# A minibinder against a putative pterin-4-alpha-carbinolamine dehydratase

A leucine in the target's C-terminal loop was the landmark of this site, with side chains from two binder helices gathered around it. The target was a putative pterin-4-alpha-carbinolamine dehydratase from Vibrionaceae, and the binder a helical protein of 90 residues. All structures and outcomes below were predicted by computation, and none was checked by experiment.

Target sequence: MLEQLTCEACSKGAEALNTQQQQRLLAELRDWQICVREGIPQLEKVFVFKNFKLAWAFADQVAHLAEAQFHHPSILLEWGKVTVTWWSHSLKGLHRNDFICAAKCDALQGLDC

Starting binder: GEEEELFEEFKELVRKKASPEEAEEQIRLFEKYPLLLANVLAYFRKFKRGELTEEDVERMRRYFRVTEEIYGPEILKLMEFLERVFKEAQ

Structure prediction before any mutation:
Amino acid sequence: MLEQLTCEACSKGAEALNTQQQQRLLAELRDWQICVREGIPQLEKVFVFKNFKLAWAFADQVAHLAEAQFHHPSILLEWGKVTVTWWSHSLKGLHRNDFICAAKCDALQGLDC
Amino acid sequence: GEEEELFEEFKELVRKKASPEEAEEQIRLFEKYPLLLANVLAYFRKFKRGELTEEDVERMRRYFRVTEEIYGPEILKLMEFLERVFKEAQ
């Protein structure tokens, strides 16, 4: 399962995933979508919570995850929801690491509290 | 409300299944991590009602695995403690 993997060190010559590779990995995730912003595909999901306290706790867990994997997303914290967006800046696109970290975010949602 | 009552019931179970010192230490950790507590209470509610599915168990296993990566051995100890408590309550 993707969430059991560890983000890989960026290898020299790594290339962004093509559309077919993206779709295969996307099928392993729950409710993520690929948004294109300024020509850059980005992997994004909105996580919903019953209040700000739980949304904040989730955002904090995602931040700790990012530090543990040395791979960092955009995190937007709002009342009752957190929007998490992964992409690889050096590749201006998506890498397998983005999908690994997205899967770990899905695990951090637990039983959908 | 119902969540507060559920937490009190959960604490009673923990206190019954562990020494007073261990029980209070674990309860303090649950209070320290709000999202972890919310997930454990959701699991406990299903456990009490006989509504746990294999998917619920797998989701909680994944949750603890990833939180352990984030927070380290403190979470591992907590995970092992919970497995013991719920197994002995069956």

At the start, binder helix 3 lay against target K53, L54, F58 and Q61, and helix 4 against Q61, H64, L65, K104, A107 and L108. Both reached the loop leucine, L111. Each trial mutated the current lead, meaning the best binder so far, and was compared with it.

## The target's helical face

In trial 1, the L35->I, R59->Q variant was predicted to be a much weaker binder than the starting design. On helix 3, L35 had packed against target F49, F58 and Q61, whereas the beta-branched isoleucine reached only Q61. On helix 4, glutamine gave up the arginine's contact with target L111 and its salt bridge to D112.

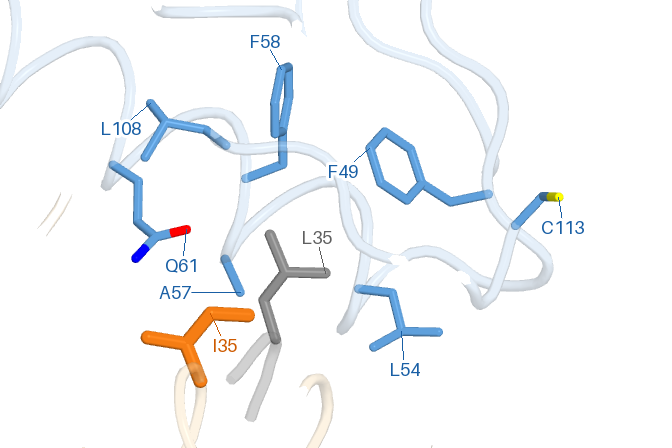
L35->I near target F49, F58 and Q61, with the old side chain gray, the new one orange and target residues blue. Throughout, dashed lines are the polar contacts of just the one model drawn; only those that persist from model to model count as bonds in the text.

In trial 2, the E3->Q, Y63->T variant showed poorer predicted binding. Neutralizing binder E3, on helix 1, removed a salt bridge to target K50. Y63, on helix 4, had hydrogen-bonded to target Q61 and packed against L108 and G110; the short threonine made only a hydrogen bond to the A107 backbone.

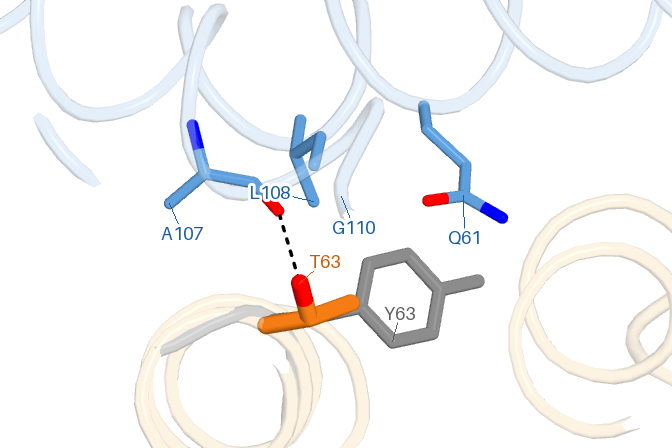
Y63->T beside target Q61, A107, L108 and G110.

In trial 3, the I70->H and Y71->H mutations severely compromised predicted affinity. At the end of helix 4, I70 had covered target Q61, H64, L65 and L108. Histidine gained a hydrogen bond to H64 but lost both leucines, suggesting that a polar ring suited this nonpolar patch poorly. H71 merely grazed target Q61, where tyrosine had rested on both Q61 and H64.

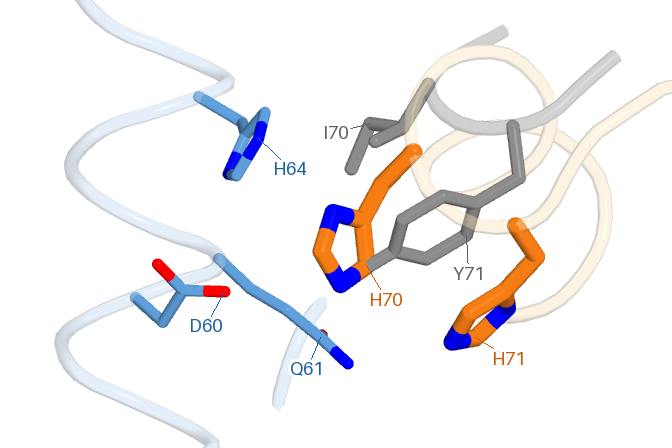
I70->H and Y71->H near target D60, Q61 and H64, with the old binder laid onto the new pose.

In trial 4, the binder carrying D56->V and I70->E was predicted to underperform the current lead by far, and no reliable complex emerged. D56, on helix 4, had touched target L111. Burying a carboxylate at position 70 against the target's leucines would probably be costly, although the valine may also have contributed.

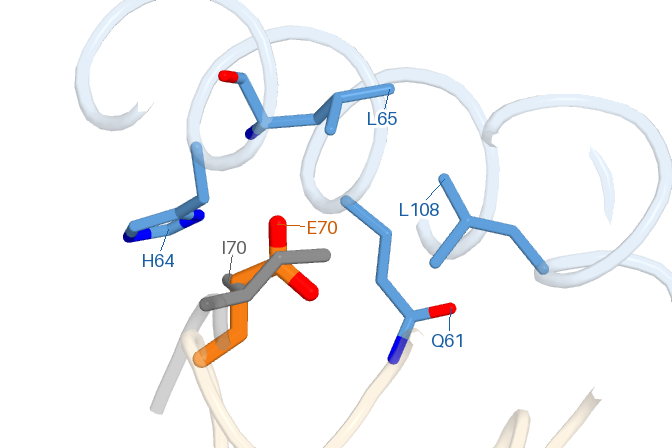
I70->E beside target Q61, H64, L65 and L108.

## Helix 3 and the target's terminal loop

For trial 5, L35->P with A38->H, the prediction was an improvement. Proline, which fits well in the first turn of a helix, exchanged the leucine's contacts with target F49 and F58 for A57 and D60, keeping Q61. Histidine spanned target K53, L54 and A57, where alanine had touched L54 and C113. Binder E3 also switched its salt bridge from target K50 to K53. Helix 3 seemed to have found a better seat, though neither mutation could be credited alone. This variant became the current lead.

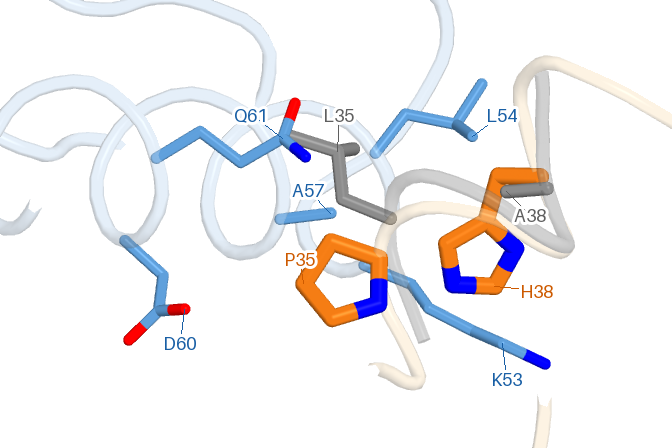
L35->P and A38->H against target K53, L54, A57, D60 and Q61, with the old binder laid onto the new pose.

In trial 6, the E5->R, R59->K variant was predicted to be a stronger binder than the current lead. Position 5, on helix 1, made no lasting target contact either way. Lysine kept the arginine's packing on target L111 but dropped a hydrogen bond to the G110 backbone. Meanwhile, binder N39 regained a hydrogen bond to the L111 backbone, M60 packed on L111, and Y63 on G110. A closer fit around the loop may explain the gain. Both mutations joined those of trial 5 in the current lead.

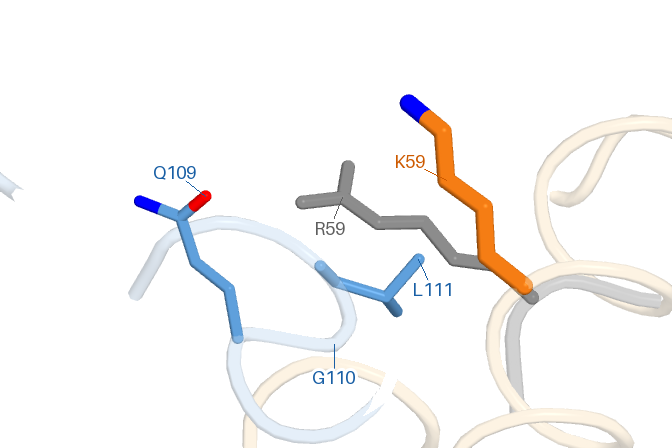
R59->K beside target Q109, G110 and L111.

In trial 7, the S19->A, P34->A variant showed much poorer predicted binding. Neither position, in a loop and on helix 3 respectively, held the target before or after, so direct contacts did not explain the result. Binder P35 lost target A57, and binder E3 and H38 lost K53, perhaps because the binder's own shape had shifted.

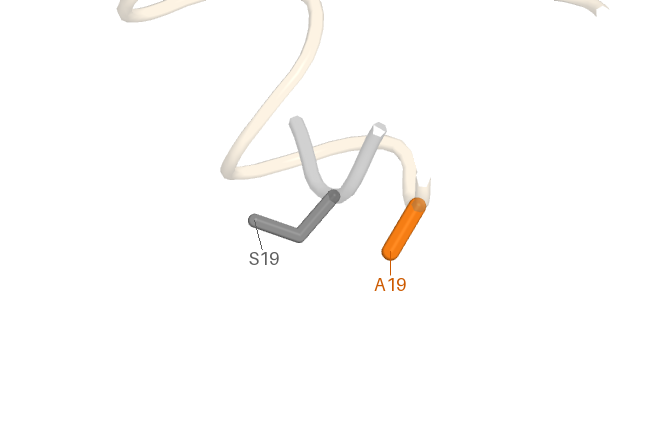
S19->A, with no target residue close enough to be drawn.

## The middle of helix 4

In trial 8, the Q26->I and Y63->A mutations sharply reduced predicted affinity. Position 26, on helix 2, stayed out of the interface. Alanine only brushed target A107, abandoning the tyrosine's hydrogen bond to Q61 and its packing on Q61, L108 and G110. Binder N39 and K59 also released target L111.

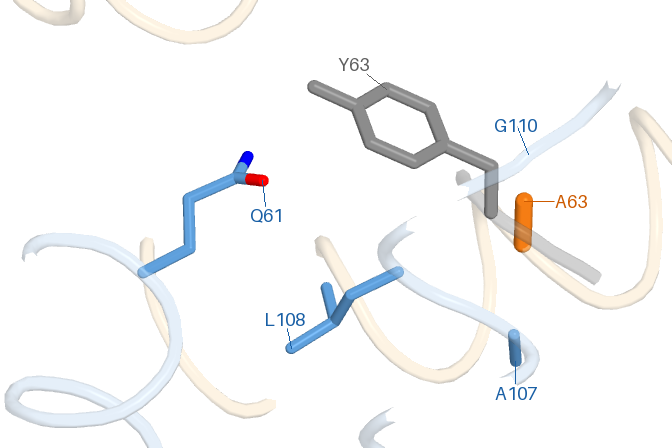
Y63->A beside target Q61, A107, L108 and G110.

In trial 9, the binder carrying Y63->A and F64->L was predicted to fall far short of the current lead. Position 64 had no stable target contact with either side chain, and A63 again barely reached target A107. Two similar results with different accompanying mutations pointed to the missing tyrosine as the likely cause.

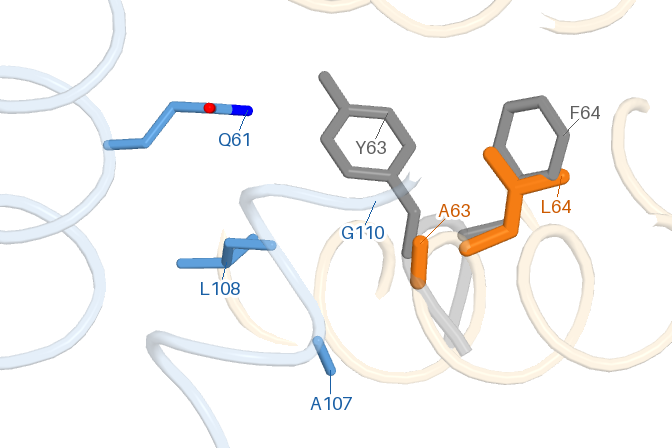
Y63->A and F64->L near target Q61, A107, L108 and G110.

## The edges of the interface

For trial 10, N39->R with D56->Y, the prediction was a large setback. N39, on helix 3, had packed on target G110 and hydrogen-bonded to the L111 backbone; the longer arginine bonded to the backbone of L108 and Q109 instead. Y56 still touched target L111, but binder Y43 lost L111 and Y63 lost G110, suggesting a disturbed fit around the loop.

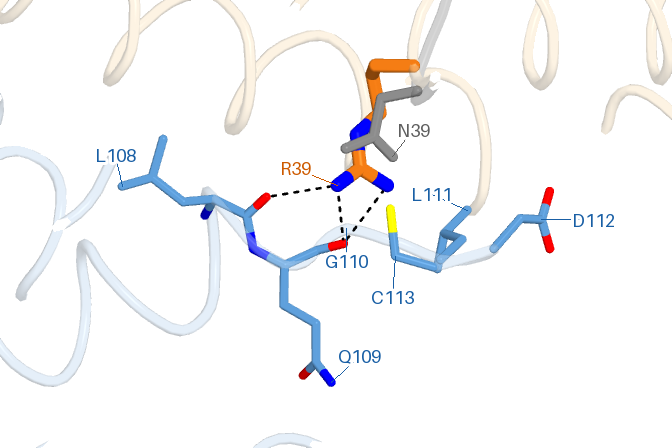
N39->R along the target loop, with L108 through C113 drawn.

In trial 11, the E3->Y, E69->A variant was predicted to be a far weaker binder than the current lead. Tyrosine formed no lasting contact to replace the salt bridge with target K53. On helix 4, alanine could supply neither the salt bridge to target K104 nor the hydrogen bond to Q69. Charge pairs thus vanished on both sides of the interface.

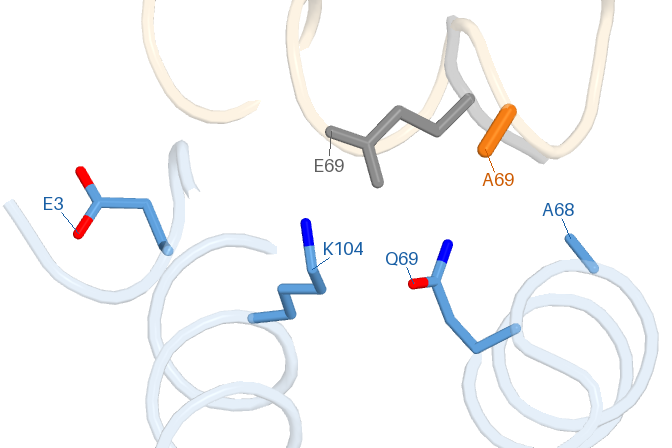
E69->A near target E3, A68, Q69 and K104.

In trial 12, the P35->L, Y43->F variant showed much poorer predicted binding. The restored leucine touched target A57, F58 and Q61 but not D60, while F43 kept the tyrosine's packing on L111. Binder E3 and H38 lost target K53, and Y71 lost a hydrogen bond to Q61. Leucine may have fitted poorly alongside H38, though the missing hydroxyl at 43 could also have mattered.

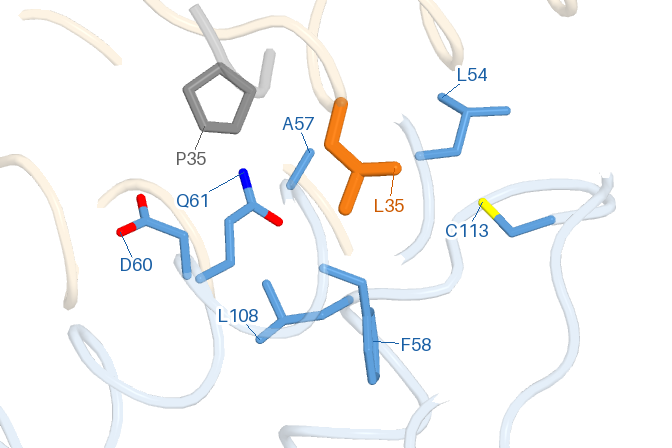
P35->L near target L54, A57, F58, D60 and Q61.

In trial 13, the P35->L and E69->W mutations greatly compromised predicted affinity, leaving the docking uncertain. Leucine again replaced the proline that had sat on target A57, D60 and Q61, and tryptophan offered no negative charge for K104. Either could have been responsible.

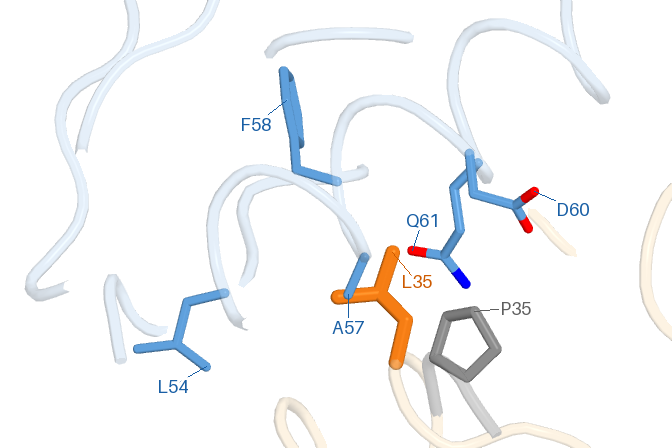
P35->L near target A57, D60 and Q61, with the variant laid onto the earlier design's pose.

## Helix 4 and its neighbors

In trial 14, the binder carrying V66->W and T67->D was predicted to underperform the current lead badly, with no trustworthy binding geometry. V66 had nestled against target K104, A107 and L108, where an indole was probably too large. T67 had lightly touched target Q61 and L108, so aspartate may have put a charge beside nonpolar surface.

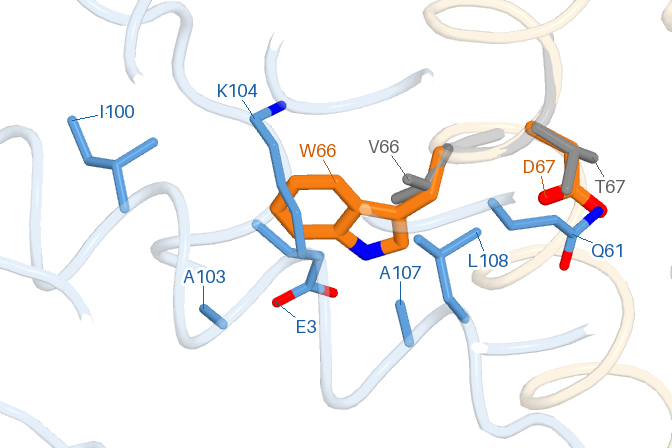
V66->W and T67->D near target Q61, K104, A107 and L108, with the variant laid onto the earlier design's pose.

For trial 15, M60->L with Y63->L, the prediction was a setback. L60 only skimmed target L111, on which methionine had packed. L63 covered target A107, L108 and G110 but could not hydrogen-bond to Q61, suggesting that nonpolar bulk replaced only part of the tyrosine's role.

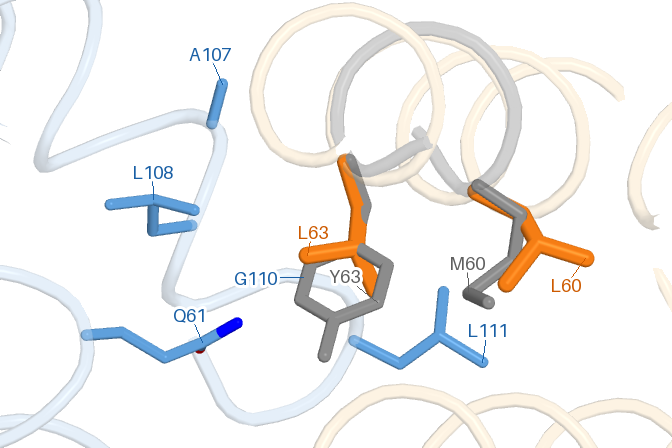
M60->L and Y63->L near target Q61, L108, G110 and L111.

In trial 16, the N39->D, E69->V variant was predicted to be a much weaker binder than the current lead, and could not be placed with confidence. Aspartate lacks the amide that lets asparagine donate a hydrogen bond to backbone, a possible problem at target L111. Valine could not pair with target K104 or Q69.

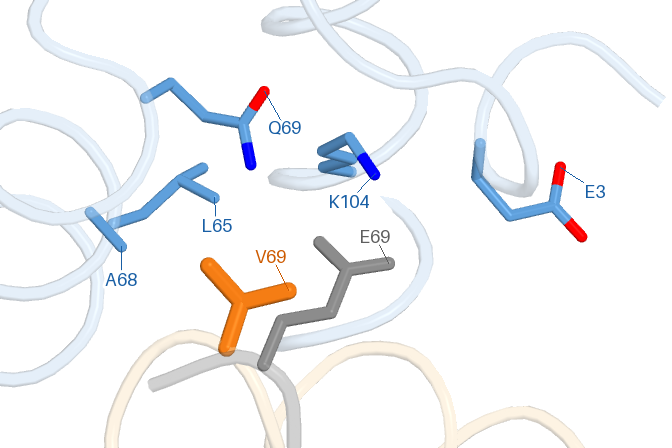
E69->V near target L65, Q69 and K104, with the variant laid onto the earlier design's pose.

In trial 17, the T67->V, E69->D variant showed far poorer predicted binding. Valine kept the threonine's light touch on target Q61 and L108. Aspartate retained the K104 salt bridge but lost the hydrogen bond to Q69, and binder P35 left target A57. These small changes did not fully explain the drop, although both new residues favor helices less than glutamate does.

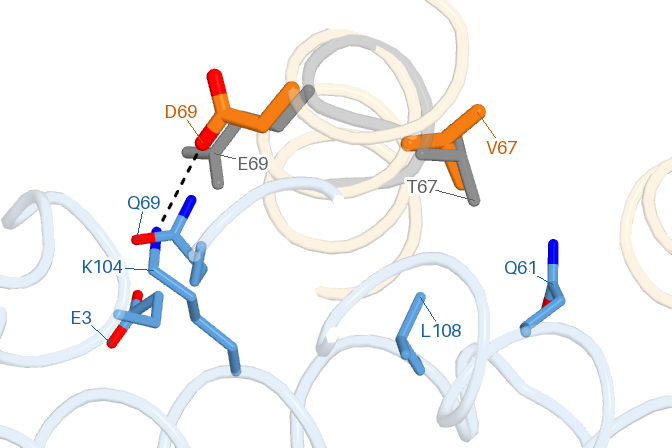
T67->V and E69->D near target Q61, Q69, K104 and L108.

In trial 18, the N39->M and Y63->L mutations cut predicted affinity steeply, and no dependable pose was found. Neither side chain could reproduce its predecessor's hydrogen bond, to the target L111 backbone and to Q61 respectively. Y63->L had fared less badly in trial 15, hinting that losing N39 added to the damage.

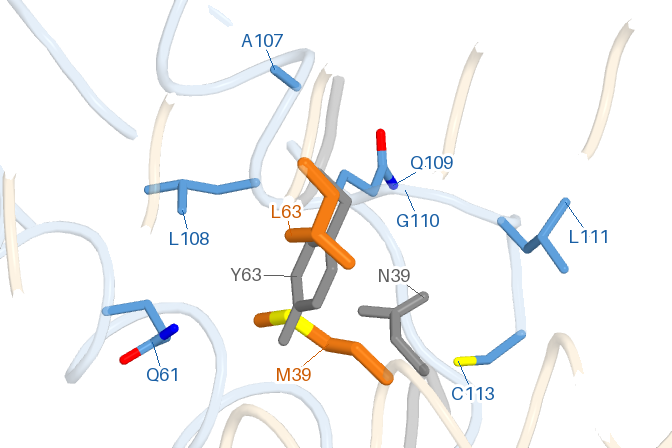
N39->M and Y63->L near target Q61, L108, G110 and L111.

In trial 19, the binder carrying E3->Y and A42->E was predicted to underperform the current lead. On helix 3, glutamate packed against target L111, which alanine had scarcely reached. That apparently did not compensate for losses at target K53, where both the binder E3 salt bridge and the H38 packing disappeared.

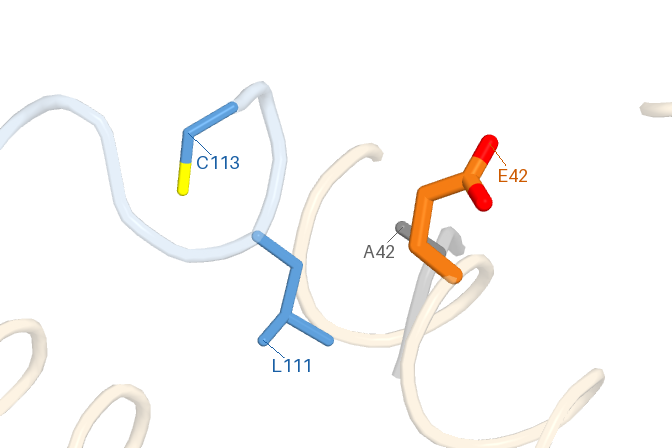
A42->E beside target L111 and C113.

## What this target wants from a binder

The best design was that of trial 6, carrying E5->R, L35->P, A38->H and R59->K. It had a confidently modelled interface and was predicted to bind far better than the starting design.

Final binder: GEEERLFEEFKELVRKKASPEEAEEQIRLFEKYPPLLHNVLAYFRKFKRGELTEEDVEKMRRYFRVTEEIYGPEILKLMEFLERVFKEAQ

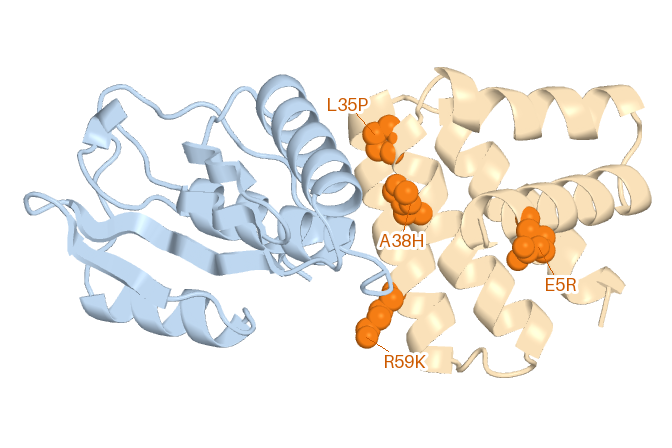
The final complex, with the target pale blue, the binder pale orange and side chains that differ from the start as orange spheres.

Because mutations came in pairs, preferences at single positions remained inferences. On helix 4, the predictions favored a tyrosine at 63, bridging target Q61 and the L108 to G110 stretch. They also favored compact nonpolar side chains at 66 and 70, against target A107, L108 and L65, and a tyrosine at 71 beside Q61 and H64.

On helix 3, the favored combination was P35 and H38, lying along the target helix from K53 to Q61. Target L111 was best served by a hydrogen bond from binder N39 to its backbone, with Y43, D56, K59 and M60 packed around it. At the rim, acidic binder residues faced target lysines, E3 with K53 and E69 with K104, while binder R62 paired with target E3.

The predictions argued against shrinking Y63, putting polar groups at 70, crowding 66, and replacing N39 or the rim glutamates. Even conservative changes, or changes at positions without target contacts, could carry a large predicted cost.